Interviewer: The target is TsaE, a tRNA threonylcarbamoyladenosine biosynthesis protein from Gammaproteobacteria: MLTNSLYLDDEAATLEFGKVLAKATFQNPASSVASAAAESGIPSVGGVIHLHGDLGAGKTSLTRGLMRGYGYEGAVKSPTYTLVEPYEFKYCNIYHFDLYRLSDPEEVEYLGTDDYFAASNLCIFEWAERGSNIIPPADLRINIELEGTGRRLSCQSLSEKGELIAKRLWN

The starting binder is a nanobody: EVQLVESGGGLVQPGRSLTLSCAASGFTFSVYRMGWYRQAPGKQRELVAAIFAESPKYADSVKGRFTISRDNAKNSIYLQMNSLRPEDTALYYCAARRFYHGEFYWGQGTQVTVSS

Predicted complex (target, then binder):
Amino acid sequence: MLTNSLYLDDEAATLEFGKVLAKATFQNPASSVASAAAESGIPSVGGVIHLHGDLGAGKTSLTRGLMRGYGYEGAVKSPTYTLVEPYEFKYCNIYHFDLYRLSDPEEVEYLGTDDYFAASNLCIFEWAERGSNIIPPADLRINIELEGTGRRLSCQSLSEKGELIAKRLWN
Amino acid sequence: EVQLVESGGGLVQPGRSLTLSCAASGFTFSVYRMGWYRQAPGKQRELVAAIFAESPKYADSVKGRFTISRDNAKNSIYLQMNSLRPEDTALYYCAARRFYHGEFYWGQGTQVTVSS
Repeated sequence: MLTNSLYLDDEAATLEFGKVLAKATFQNPASSVASAAAESGIPSVGGVIHLHGDLGAGKTSLTRGLMRGYGYEGAVKSPTYTLVEPYEFKYCNIYHFDLYRLSDPEEVEYLGTDDYFAASNLCIFEWAERGSNIIPPADLRINIELEGTGRRLSCQSLSEKGELIAKRLWN
Repeated sequence: EVQLVESGGGLVQPGRSLTLSCAASGFTFSVYRMGWYRQAPGKQRELVAAIFAESPKYADSVKGRFTISRDNAKNSIYLQMNSLRPEDTALYYCAARRFYHGEFYWGQGTQVTVSS
């Protein structure tokens, strides 16, 4: 189990770390969006990431950076009312969850969660603590907290896959 | 454009100290991996120290003698070199990379010579 932290000066730094996180989840860490997008896409090691932090802490900005790292250039907003937003790529899907308004934990199960949690897919849960008994255990737990004028990001690896990703992030 | 400018090299006697500086520009400094590498004549370039966020790493040959640090406000890293030995003589390079498995950006280097 590894725990690491990083100070993020502003939103641009949070978005940039999201891109770094994306690359840490590539099956082949030498892959790039330019080369892979031209031919075959970017395979992922997959995984479950739980994001913790208050409203406005930067969870969605981090998620946006991750989507940019996989080549998605469109809008990335938290799916507060729809519960999940899929981002579909050639060799993996990324599912962005927001559990802030979750009233019945079984709502997650009705979404057909087996499809979302396939080994090659990434699942990113904002407000994961609201669904802690029903969503998959995290490979990585990320906290983002206000510190001074910026943010303190802490990352805890909770599985062998999480340790792999965390070692890539902090090397 | 990424730029790395080293300074602080020089001639020093064994046992003395020296501080190297590297000023960086052209990227989001806090999210890049930064480090010092060195190359003695006839040898391959080798890692001396690296830092990502607040997590330093050191080559075994310099542990306990060298300290890497960073200052985000100045977009700079430093290498405090204590108890210098003749075998520390080398051209010292500042290095940066964004990704775990990405290409390095290099400075021009600053010479450190440890001699009586």

How does it sit?

Designer: With each chain numbered sequentially, CDR1 rests T28 and V31 on the target helix around A13, while S30 hydrogen-bonds to target D9, and R33 to the backbone of target R168, L169 and N171. In CDR2, F52 lies against target L169 and W170, and E54 pairs with target R152. CDR3 spans target E16, V20, K23, P29 and R168. All structures and binding effects here are computed estimates, not measurements.

Interviewer: What does F99L+Y100L do?

Designer: It ranks lower than the start, our reference. In CDR3, F99 covers target V20 and K23, and Y100 meets target P29 and R168. Leucines may fill that space less well than rings, but the mutant has no reliable pose.

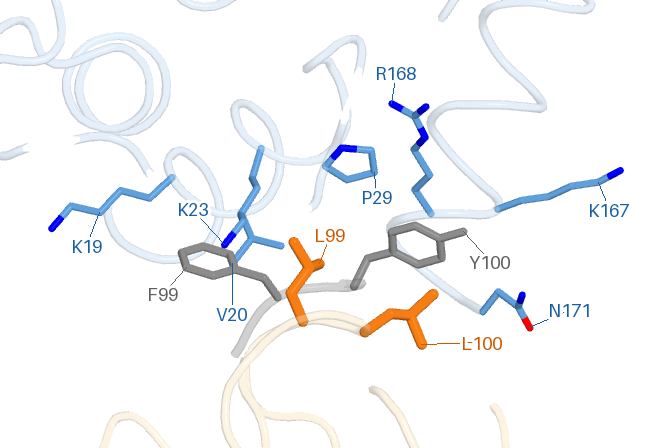
F99L+Y100L near target V20, K23, P29 and R168, with old side chains gray, new ones orange and target residues blue. The close-ups each come from a single predicted structure, whose polar contacts are dashed; the text counts only contacts that most of the models share.

Interviewer: And F52V+E54S, in CDR2?

Designer: That scores far below the reference. Valine has less reach toward target L169 and W170, and serine cannot form the salt bridge to target R152. Either loss could matter.

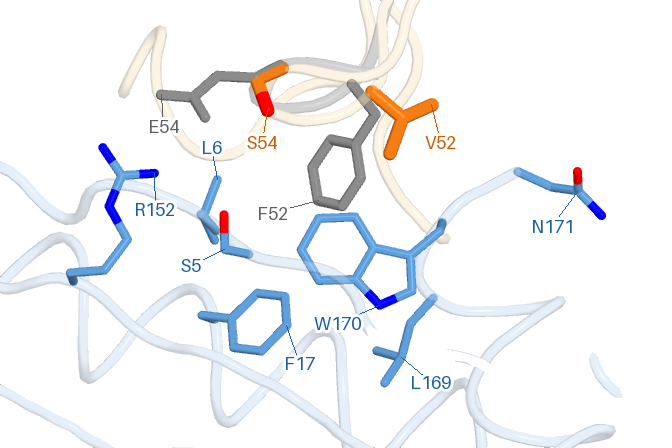
F52V+E54S laid onto the reference pose, near target R152, L169 and W170.

Interviewer: What about R33K+A53P?

Designer: It is predicted to bind much more weakly. Lysine keeps the charge but lacks arginine's branched hydrogen-bonding group, which probably suits the target backbone. Proline may also distort CDR2 where A53 touches target L6.

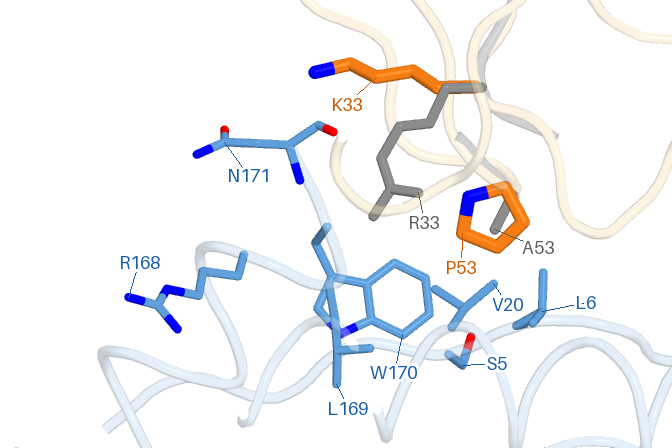
R33K+A53P laid onto the reference pose, near target L6, R168, L169 and N171.

Interviewer: How does S30G+R33E fare?

Designer: It ranks far lower. Glycine has no hydroxyl to offer target D9, and glutamate cannot donate the hydrogen bonds that R33 does. With no dependable pose, this explanation rests on chemistry alone.

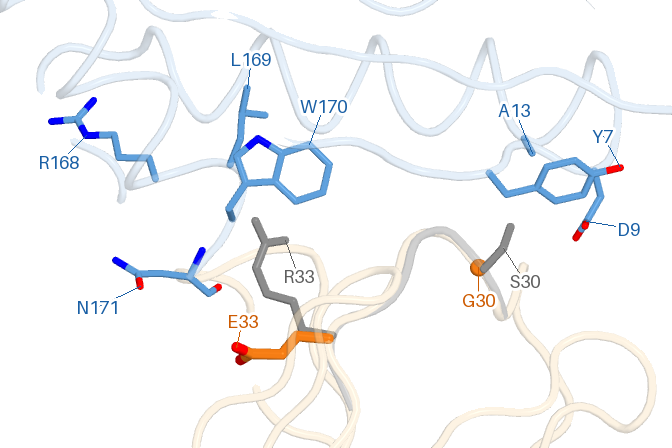
S30G+R33E laid onto the reference pose, near target D9, R168, L169 and N171.

Interviewer: And T28W+F52I?

Designer: Predicted binding is much weaker. Tryptophan might crowd target A13, where the small T28 sits, while isoleucine changes the shape presented to target W170. This pair cannot separate those effects.

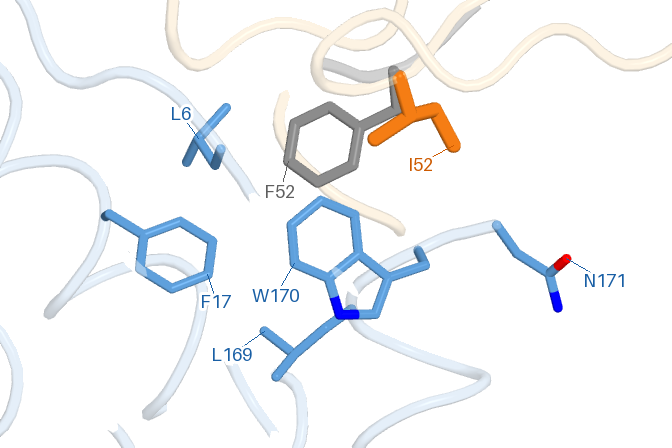
F52I laid onto the reference pose, near target L169 and W170.

Interviewer: What happens with S30D+Y100N?

Designer: It scores far below the reference. Aspartate would put a negative charge beside target D9, plausibly turning a hydrogen bond into repulsion. Asparagine also gives up the ring lying against target P29 and R168.

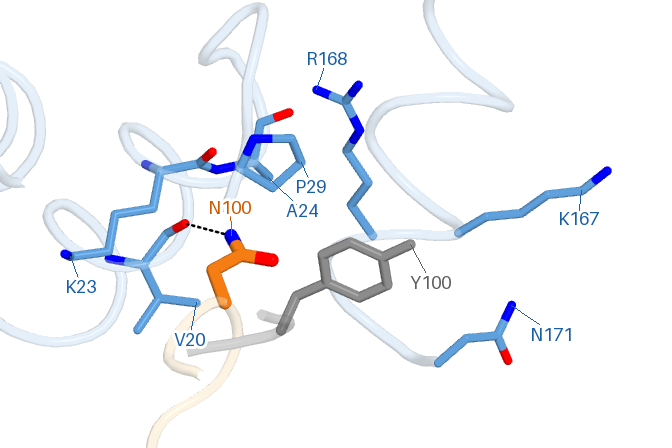
Y100N near target P29, K167 and R168.

Interviewer: And R33S+Y100T?

Designer: This mutant ranks lower. Serine is probably too short to reach the target backbone that R33 holds, and threonine offers target P29 and R168 less surface than tyrosine.

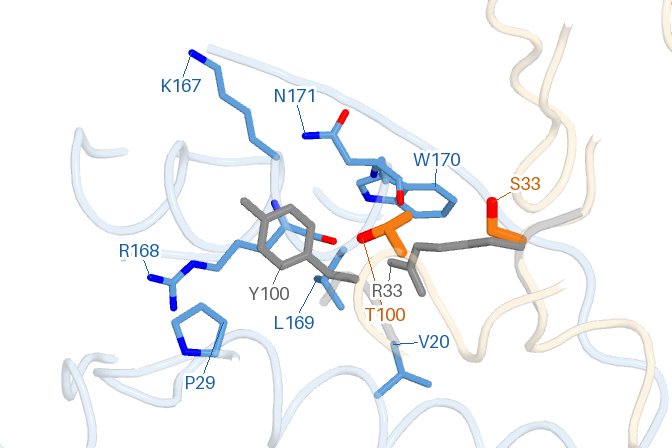
R33S+Y100T laid onto the reference pose, near target P29, R168, L169 and N171.

Interviewer: What about S30N+F99D?

Designer: It is predicted to bind more tightly and becomes the reference. N30 keeps the hydrogen bond to target D9 and also bonds to the backbone of target Y7. D99 still lies against target V20 and K23, but adds a salt bridge to that lysine. Elsewhere, binder R98 gains contact with target V20, while Y100 leaves target P29. Either new polar interaction could explain the gain.

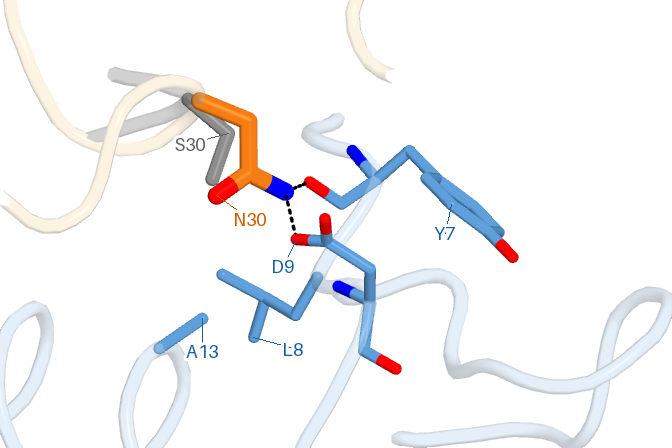
S30N near target Y7, L8, D9 and A13.

Interviewer: How does T28V+V31K do in CDR1?

Designer: It ranks far below the new reference. V31 nestles against target A13, E16 and F17, where a long, charged lysine may not fit despite the nearby glutamate. Valine at 28 also removes a hydroxyl beside target A13 and E16.

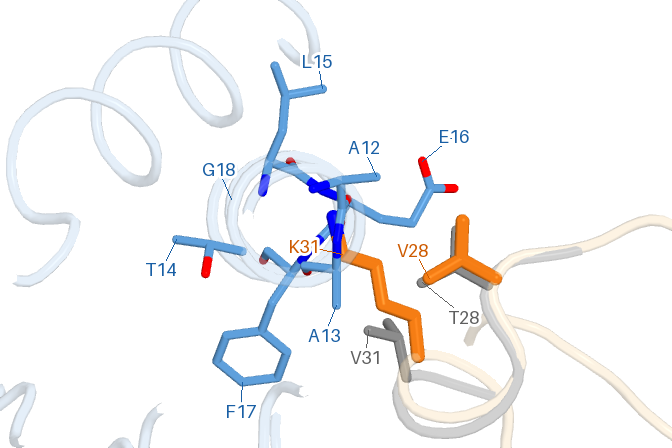
T28V+V31K laid onto the reference pose, near target A13, E16 and F17.

Interviewer: And N30S+H101F?

Designer: That scores above the reference, and both mutations carry forward. In CDR3, H101 touches target P29 and A30; phenylalanine keeps those contacts and reaches target R168. The restored S30 only grazes the target around Y7 and D9, losing asparagine's hydrogen bonds. The larger, less polar ring thus seems the likelier contributor, though it is not isolated.

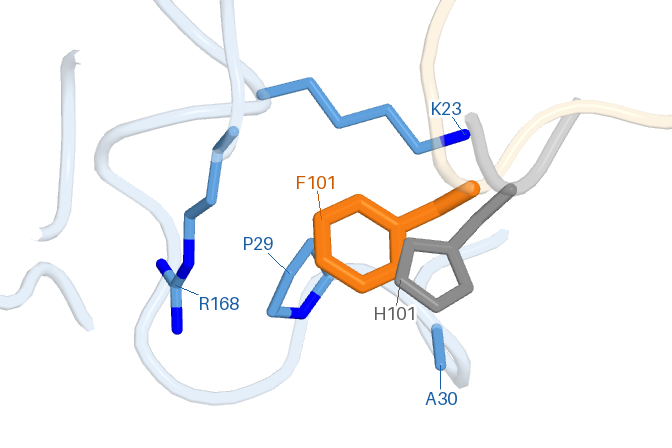
H101F near target P29, A30 and R168.

Interviewer: What does F52W+D99L do?

Designer: It is predicted to bind far more weakly. F52 now sits against target L6 and W170, where tryptophan may be too bulky, and leucine cannot keep the salt bridge from D99 to target K23.

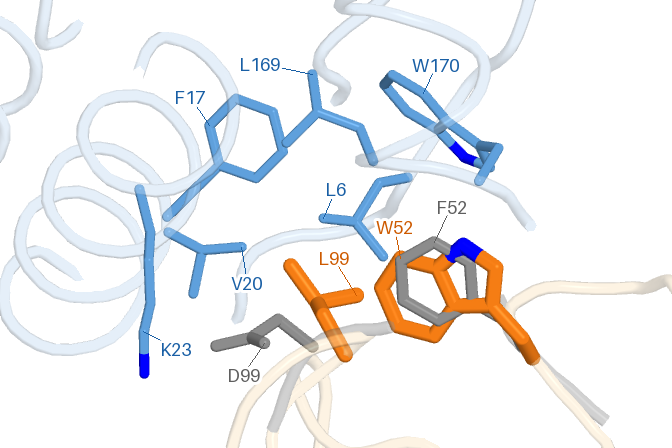
F52W+D99L near target L6, V20, K23 and W170.

Interviewer: And F52I+Y100Q?

Designer: It ranks higher and becomes the reference. I52 touches target W170 and N171, rather than L6 and W170. Y100 rests on target N171, whereas Q100 only brushes K167, R168 and N171. Binder S30 and R33 gain hydrogen bonds to the backbone of target Y7 and R168 respectively, and binder A53 reaches target W170, so the smaller side chains may let the loops settle closer.

F52I also appears in the low-ranking T28W+F52I, which suggests that T28W or the different background is responsible there.

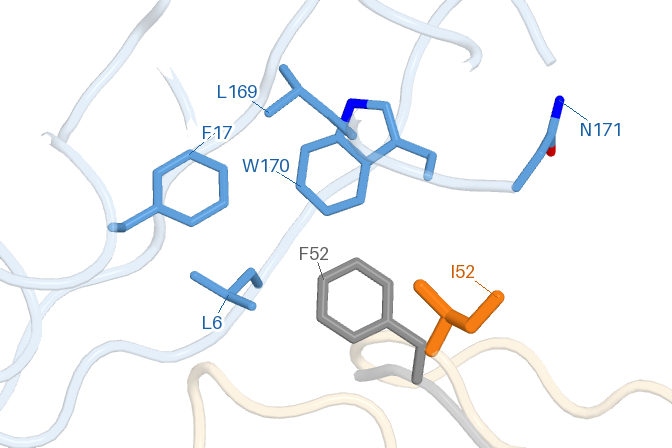
F52I near target L6, W170 and N171.

Interviewer: What about S30W+D99Y?

Designer: It scores far below that reference. S30 hydrogen-bonds to target Y7 and D9 in a spot that may be too tight for tryptophan, and tyrosine removes the charge paired with target K23.

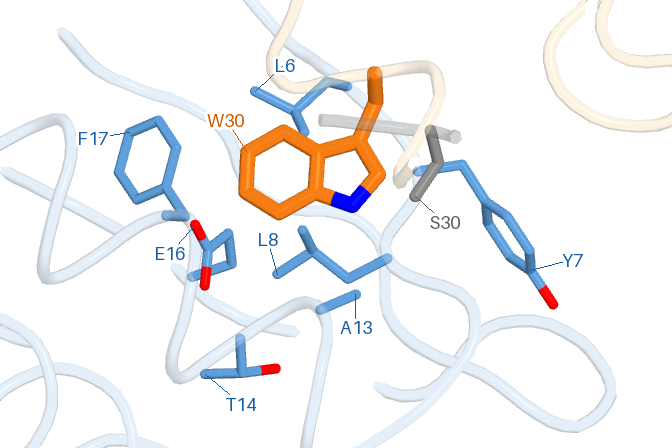
S30W near target Y7, L8, A13 and F17.

Interviewer: How does E54Y+R98K fare?

Designer: Binding is expected to be much weaker. Tyrosine forfeits the salt bridge to target R152. R98 lies along target E16 and V20 and pairs with the glutamate; lysine keeps the charge but perhaps not that fit.

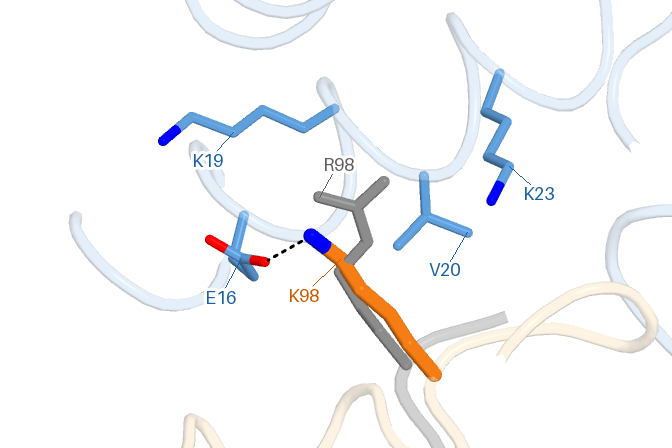
R98K near target E16, K19, V20 and K23.

Interviewer: And R33Y+R98L?

Designer: This one ranks far lower. Tyrosine is unlikely to reproduce R33's hold on the target backbone. Leucine removes a positive charge close to target K23, which might ease repulsion, but also sacrifices the salt bridge to target E16.

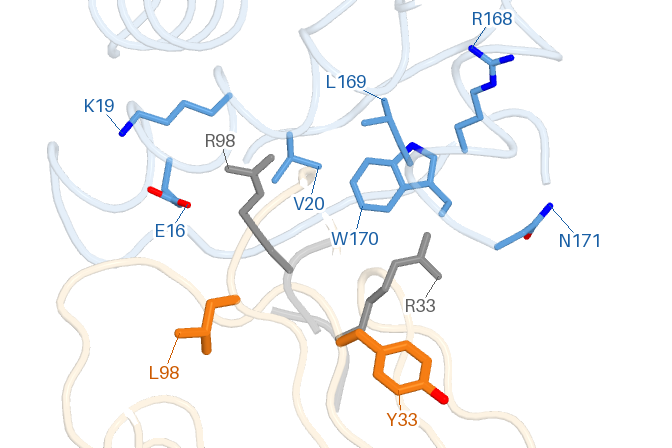
R33Y+R98L laid onto the reference pose, near target E16, V20, R168 and N171.

Interviewer: What happens with I52Y+R98N?

Designer: It is predicted to bind much more weakly. Tyrosine may crowd target W170 and N171, where isoleucine fits, and the short, neutral asparagine cannot replace arginine's charge pairing with target E16.

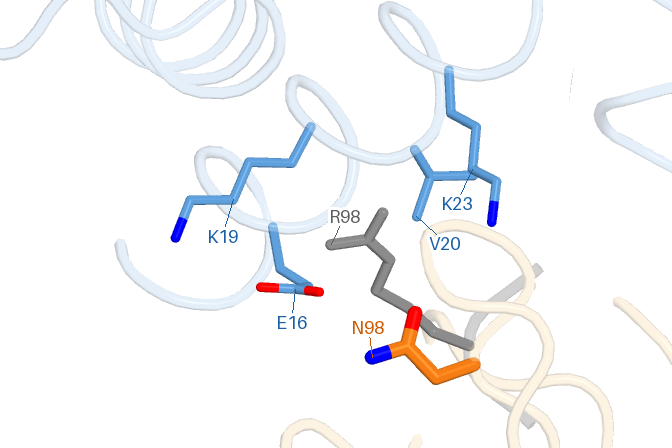
R98N near target E16, K19, V20 and K23.

Interviewer: And Q100L+F101T?

Designer: It scores far below the reference. Q100 has little contact to lose, so I suspect the missing F101 ring against target P29, A30 and R168. The mutant's placement is too uncertain to clear leucine, however.

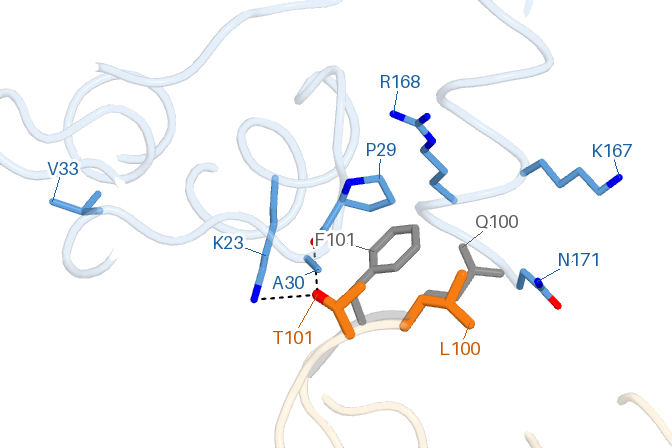
Q100L+F101T near target P29, A30, R168 and N171.

Interviewer: Which design ranks highest overall?

Designer: The one carrying F52I+F99D+Y100Q+H101F relative to the start. It ranks far above the starting design, with a confidently predicted interface: EVQLVESGGGLVQPGRSLTLSCAASGFTFSVYRMGWYRQAPGKQRELVAAIIAESPKYADSVKGRFTISRDNAKNSIYLQMNSLRPEDTALYYCAARRDQFGEFYWGQGTQVTVSS

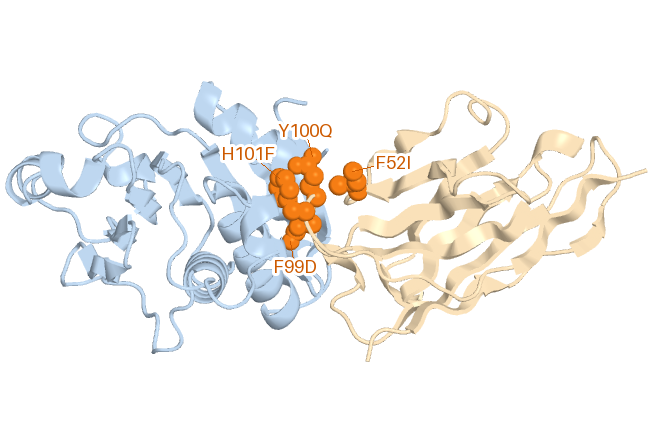
The final complex, with the target pale blue, the binder pale orange and side chains that differ from the start as orange spheres.

Interviewer: What does this target want from a binder?

Designer: Since the mutations come in pairs, preferences at single positions are inferences. The predictions favor arginine at binder position 33 to hydrogen-bond with the target's C-terminal backbone, and complementary charges: binder E54, R98 and D99 facing target R152, E16 and K23 respectively. They favor compact T28 and V31 against the target helix, and serine or asparagine at 30 beside target Y7 and D9.

For packing, they favor isoleucine at 52 against target W170 and phenylalanine at 101 against target P29, A30 and R168, while position 100 need not be aromatic in that setting. They argue against replacing R33 or R98, breaking the salt bridges, putting an acid at 30 or lysine at 31, and fitting tryptophan into 28, 30 or 52.